Fitting a nanobody to a DUF6171 family protein

The site on this DUF6171 family protein from Bacillaceae poses a chemical problem: its largely helical surface mixes nonpolar side chains with polar and charged ones. A binder must bury the former without leaving the latter short of partners. Every structure and every effect on binding below is a computational judgement, not a measurement.

Target: MTCRTCQQKKSFTVEEAAALVADQLALEPVLAEEETVSARLAICSACPSLTADHTCAHCGCFVVFRASLPDKRCPYPDGDRWQRL

Starting nanobody: EVQLVESGGGLVQPGGSLRLSCAASGGTSSDGDMGWFRQAPGKEREFVAAITMRTGGPAYADSVKGRFTISADNSKNTAYLQMNSLKPEDTAVYYCAKENLGLFSDWGQGTLVTVSS

The predicted pose of the binder on its target:
Amino acid sequence: MTCRTCQQKKSFTVEEAAALVADQLALEPVLAEEETVSARLAICSACPSLTADHTCAHCGCFVVFRASLPDKRCPYPDGDRWQRL
Amino acid sequence: EVQLVESGGGLVQPGGSLRLSCAASGGTSSDGDMGWFRQAPGKEREFVAAITMRTGGPAYADSVKGRFTISADNSKNTAYLQMNSLKPEDTAVYYCAKENLGLFSDWGQGTLVTVSS
Repeated sequence: MTCRTCQQKKSFTVEEAAALVADQLALEPVLAEEETVSARLAICSACPSLTADHTCAHCGCFVVFRASLPDKRCPYPDGDRWQRL
Repeated sequence: EVQLVESGGGLVQPGGSLRLSCAASGGTSSDGDMGWFRQAPGKEREFVAAITMRTGGPAYADSVKGRFTISADNSKNTAYLQMNSLKPEDTAVYYCAKENLGLFSDWGQGTLVTVSS
């Protein structure tokens, strides 16, 4: 078992997820425009695949992190939900 | 913990207007966006509009642009959705939501809007 957080099955608050994401985003050289991130996150906020940990059920990433990366797309199986932007 | 109370839903004829209100109480910050989402029967909840409470910068889904106007009264922690030129496809339960750190994570109970002859 290599995932320590998976072993505890910890539920993250929005504040905890944001703090973890902020540390990881600080390492990224390029971030998506603020308007793009906000639009993506509005879609994720209404998505049935958003977990209680604020991750996407399809990729396991915090949605705030993935939505901030300009080259990523929504991993929804029926099609990229962010394309409606 | 924030509490969100929607009001203003009802039955209206096509072409009519309604104004929804969402009052926020409790919670620790007024910096985030207030928004409206809607869910029609058998459909997924979808984004309608959002506004930044301090700056008043609105955003809209394409399907409502030009017909709906979101506004805010920061002194009352209240967001309003003015819905004009209503169509039968606007029929839905409308939910107010509060954004926290990038995500809309606080939700009201919803108010029903029915647009029908």

Numbering is sequential along each chain. Mutations always belong to the binder, and the parent sequence is the best design so far. Initially, the binder's CDR3 loop meets the target through L101, L103 and F104. In its framework, F37 and R45 rest on target A46, F47 rests on target A42, and E44 pairs with target R81.

Step 1. Claim: L101I/F104L is predicted to bind better than the parent sequence. Agree or disagree?

Prediction: disagree; it binds far worse. In CDR3, L101 lay against target V14, E15 and A18, while F104 covered target A42 and S45. The variant has no reliable placement. Losing the aromatic ring may matter, but the mutations cannot be separated.

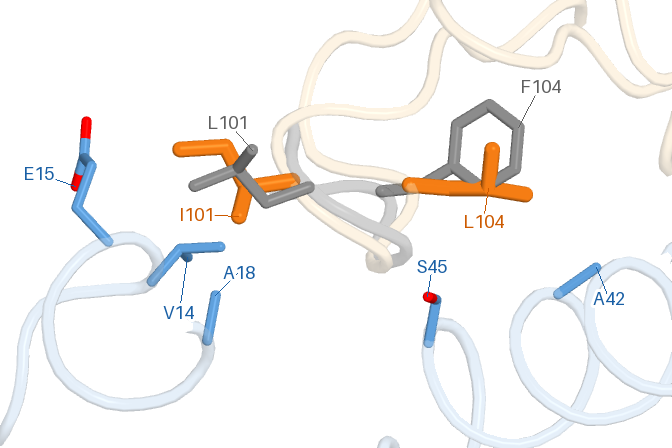
L101I/F104L near target V14, E15, A18, A42 and S45, with old side chains gray, new ones orange and target residues blue. Dashes in these pictures mark polar contacts in a single prediction; only those that persist from model to model count as bonds in the text.

Step 2. Is L103F expected to make the binder stickier?

Prediction: no, less sticky. The leucine nestled among target L41, H54, V63 and V64; with phenylalanine, the binding position becomes uncertain. A broad, rigid ring probably fits this patch poorly.

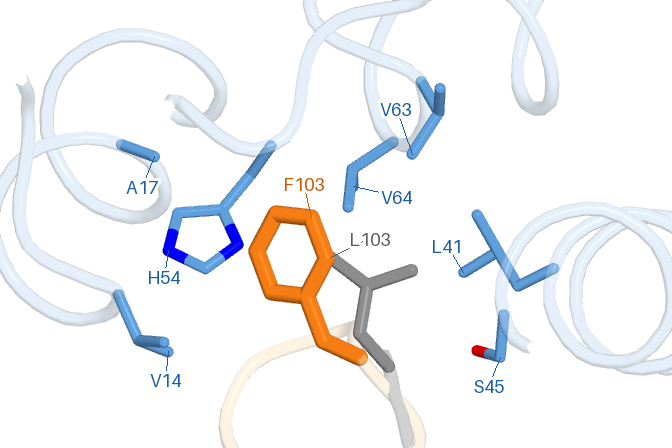
L103F among target L41, H54, V63 and V64.

Step 3. How does L101G affect the computed thermodynamic favourability of binding?

Prediction: it is essentially unaffected. Glycine only grazes target V14, A18 and V64, but binder N100 and L103 now pack against target V14, perhaps compensating for the missing leucine. The parent sequence stays.

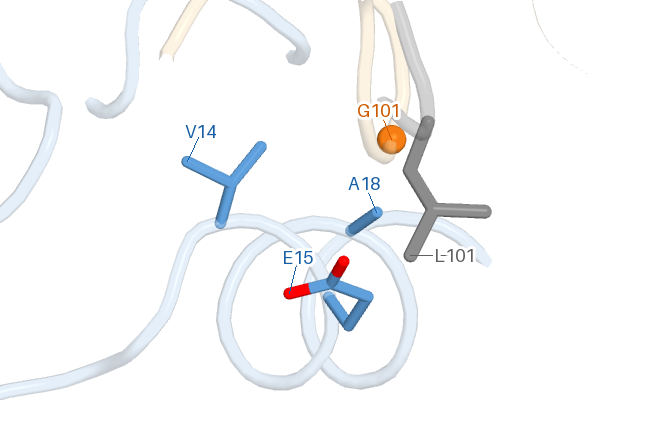
L101G beside target V14, E15 and A18.

Step 4. What does G102S/F104R do to predicted affinity?

Prediction: it lowers it sharply. Binder G102 only brushed target L41, and F104 covered target A42 and S45. The variant finds no convincing pose. Arginine plausibly suits that uncharged patch badly, although serine may contribute.

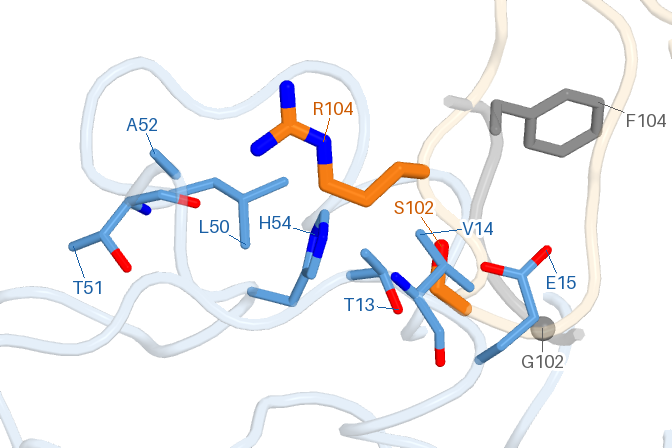
G102S/F104R laid onto the earlier pose, with target V14, E15, L50 and H54.

Step 5. Claim: L101V/L103I is the better binder in the model. Agree or disagree?

Prediction: disagree; it is about equal. V101 keeps target E15 and A18 but releases V14. I103 picks up target V14, drops L41 and retains H54, V63 and V64. Similar nonpolar contacts seem merely redistributed, and neither mutation is kept.

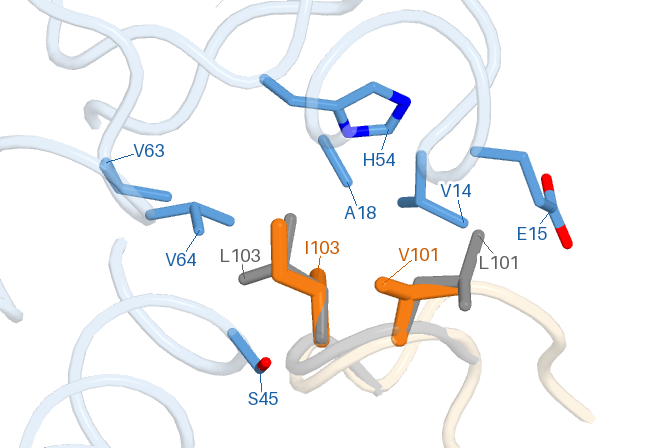
L101V/L103I near target V14, A18, H54, V63 and V64.

Step 6. Should L101T/F104Y make the modelled binder stickier?

Prediction: no, about equally sticky. T101 retains only target A18, while binder L103 takes up target V14. Y104 reproduces phenylalanine's packing and its backbone hydrogen bond to target S45, with no evident partner for the added hydroxyl. The parent sequence is unchanged.

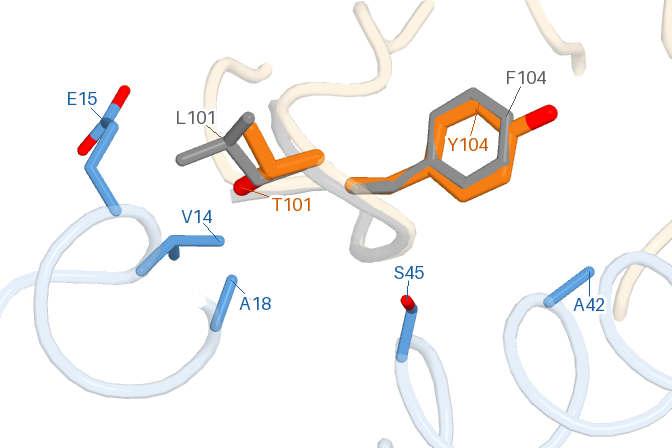
L101T/F104Y with target V14, A18, A42 and S45.

Step 7. How does the predicted favourability of binding respond to T52V/F104Y?

Prediction: it goes up greatly. In CDR2, T52 had no steady contact, whereas V52 packs against target E34 and E35. The pose shifts: Y104 now hydrogen-bonds to target S38 and packs on L41 and A42, keeping its backbone bond to S45. Binder D33 also bonds to target S38, while L103 loses target L41 and V63.

Tyrosine brought no gain alongside L101T, so valine may enable a pose that uses the hydroxyl, though neither mutation is tested alone. Both enter the parent sequence.

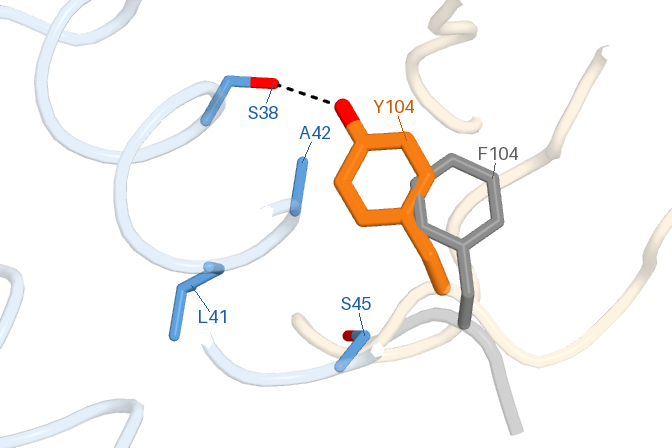
F104Y against target S38, L41, A42 and S45.

Step 8. What happens to computed affinity with V52N/T55L?

Prediction: it falls steeply. Both CDR2 positions lose touch with target E34 and E35, which V52 packed against and T55 skimmed. The pose moves, breaking binder D33's bond to target S38. Valine may have been steadying this edge, but the leucine could share the blame.

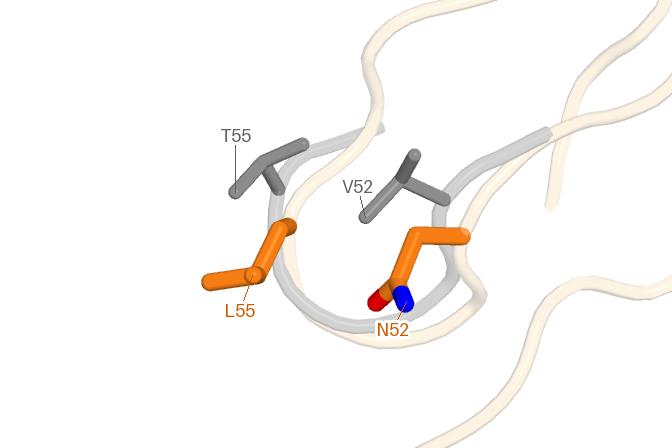
V52N/T55L with the old binder laid onto the new pose, and no target residue close enough to draw.

Step 9. Claim: Y104H improves predicted binding. Agree or disagree?

Prediction: disagree; it binds far worse. Histidine keeps target A42 and the backbone bond to S45, but loses the S38 hydrogen bond and L41 packing. Its smaller, more polar ring apparently cannot cover the same stretch of helix.

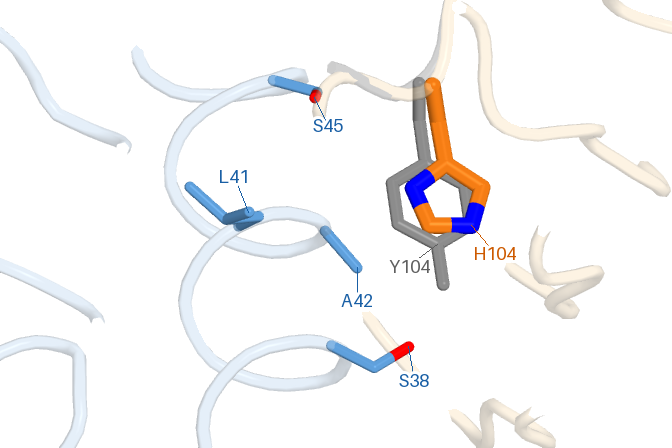
Y104H beside target S38, L41, A42 and S45.

Step 10. Is the binder predicted to be stickier with R54D/P58T?

Prediction: no, much less sticky. In CDR2, R54 formed a salt bridge with target E34; aspartate puts a like charge there instead. Binder position 58 only grazes target E35 either way, so charge reversal is the likelier cause.

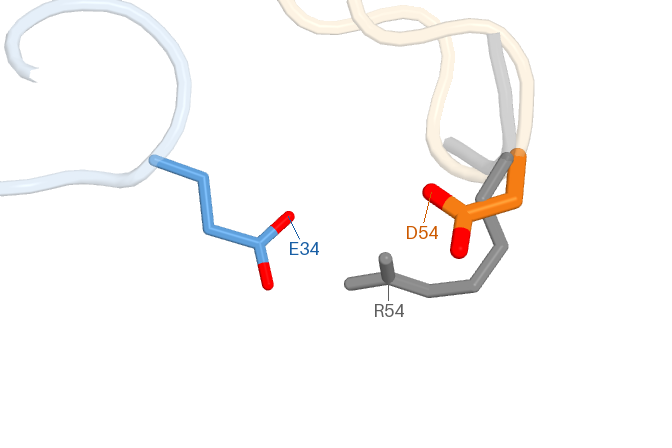
R54D next to target E34.

Step 11. How is the modelled favourability of binding affected by D33G/G57E?

Prediction: it goes far down. Glycine removes the hydrogen bond from CDR1 to target S38, and CDR2's E57 loses its predecessor's faint contact with target E35. The pose shifts, and binder F47 leaves target A39, I43 and L85. Either an emptied position 33 or an acid near the target's glutamates could be responsible.

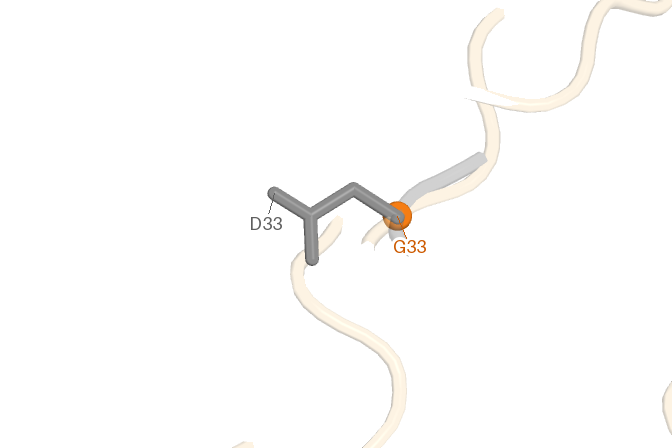
D33G with the old binder laid onto the new pose, and no target residue near enough to draw.

Step 12. What does L103I do to expected affinity?

Prediction: it raises it. In the current pose, leucine packed only on target H54. Isoleucine adds target V14, and binder Y104 gains packing on target S45. Branching nearer the backbone seems to suit this arrangement, although it brought no gain alongside L101V in the earlier pose. I103 is carried forward.

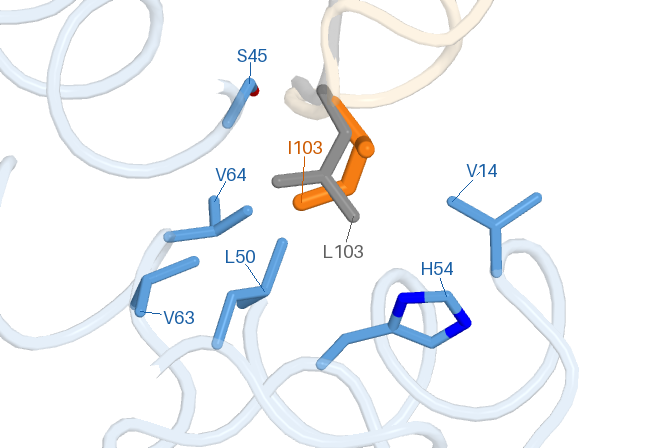
L103I amid target V14, S45, L50 and H54.

Step 13. Claim: D33F/G102T is computed to be a better binder. Agree or disagree?

Prediction: agree, it binds better. F33 trades aspartate's hydrogen bond to target S38 for packing across V37, S38 and L41. Where glycine hardly made contact, T102 packs on target A17, A18, H54 and V64 and hydrogen-bonds to H54. Binder N100 gains target V14, and I103 swaps V14 for target L50.

The added burial presumably outweighs the lost bonds, including Y104's earlier one to target S38. Both mutations are kept, with the credit undivided.

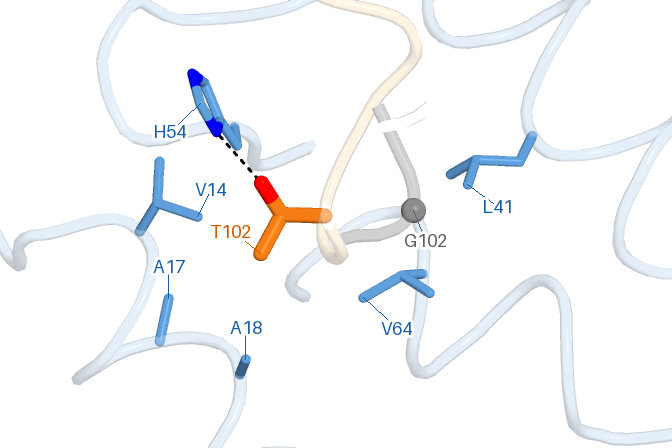
G102T among target A17, A18, H54 and V64.

Step 14. Does N100T/I103L make the binder stickier in the model?

Prediction: no, far less sticky. In CDR3, T100 loses asparagine's contact with target V14. L103 keeps target L50 and H54, but neighbouring T102 stops packing on H54. The loop may be seated less well; leucine was already the less favoured choice in step 12.

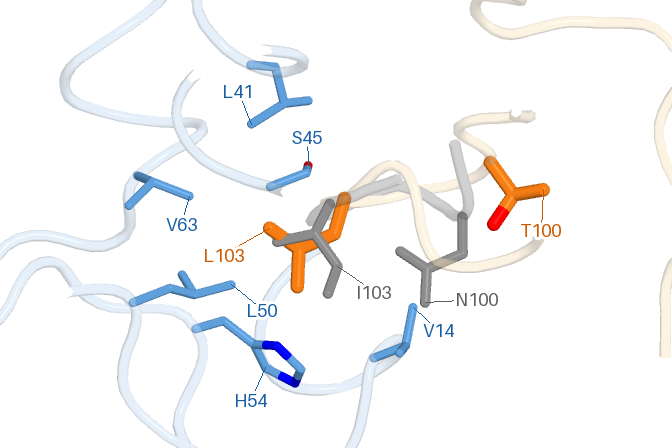
N100T/I103L near target V14, L50 and H54.

Step 15. How does A50S/V52K change the predicted favourability of binding?

Prediction: it goes down. In CDR2, S50 gives up alanine's packing on target S38. K52 loses target E35 and forms a salt bridge with E34, but binder R54 loses its own. Binder F33 slides off target V37 and L41. The pair seems to exchange one salt bridge for another at the cost of nonpolar packing.

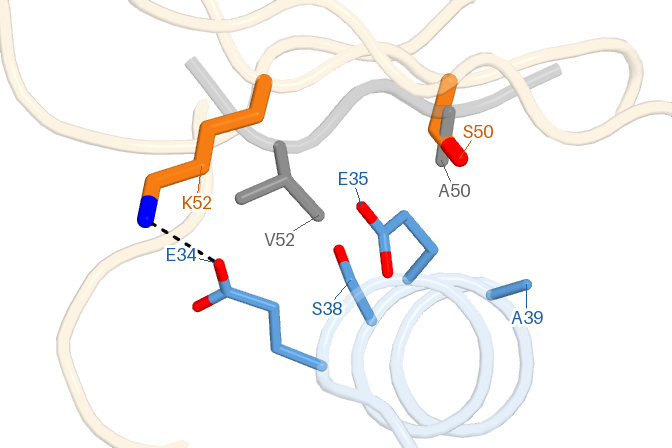
A50S/V52K facing target E34, E35, S38 and A39.

Step 16. What does F33I/T102W do to modelled affinity?

Prediction: it lowers it drastically. F33 spanned target V37, S38 and L41, and T102 fitted against target A17, A18, H54 and V64. No dependable pose remains. Tryptophan may be too bulky for threonine's niche, and isoleucine may cover less of the helix.

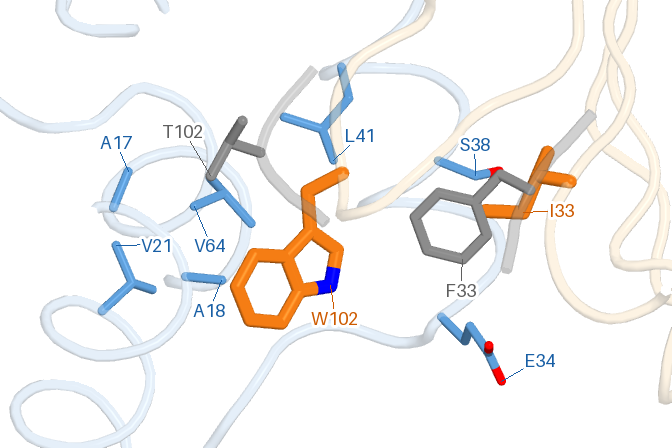
F33I/T102W with target A17, A18, S38, L41 and V64.

The best design comes from step 13. It carries D33F/T52V/G102T/L103I/F104Y and is predicted to bind far better than the starting nanobody.

Final sequence: EVQLVESGGGLVQPGGSLRLSCAASGGTSSDGFMGWFRQAPGKEREFVAAIVMRTGGPAYADSVKGRFTISADNSKNTAYLQMNSLKPEDTAVYYCAKENLTIYSDWGQGTLVTVSS

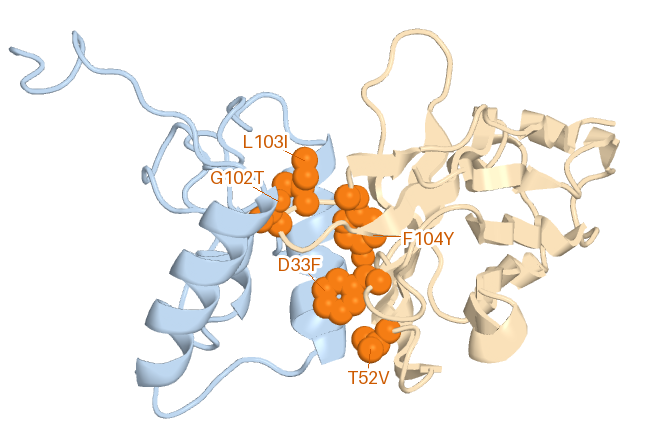
The final complex, with target pale blue, binder pale orange and side chains that differ from the start as orange spheres.

For this target, the predictions favour aromatic cover of the helix around its S38, L41 and A42, supplied by binder F33 and Y104 and flanked by framework F37 and F47. Beside target H54, they favour compact, branched side chains: T102 for packing and a hydrogen bond, I103 for nonpolar contact. Target E34 and E35 suit binder V52 for packing and R54 for opposite charge, while binder E44 pairs with target R81. Binder position 101 tolerated smaller residues in the starting pose.

The predictions disfavour histidine at binder position 104 and phenylalanine at 103. With less certainty, because these mutations came in pairs, they also argue against leucine or arginine at 104, great bulk at 102, polar replacements for V52, losing N100's contact, and acids facing the target's glutamates.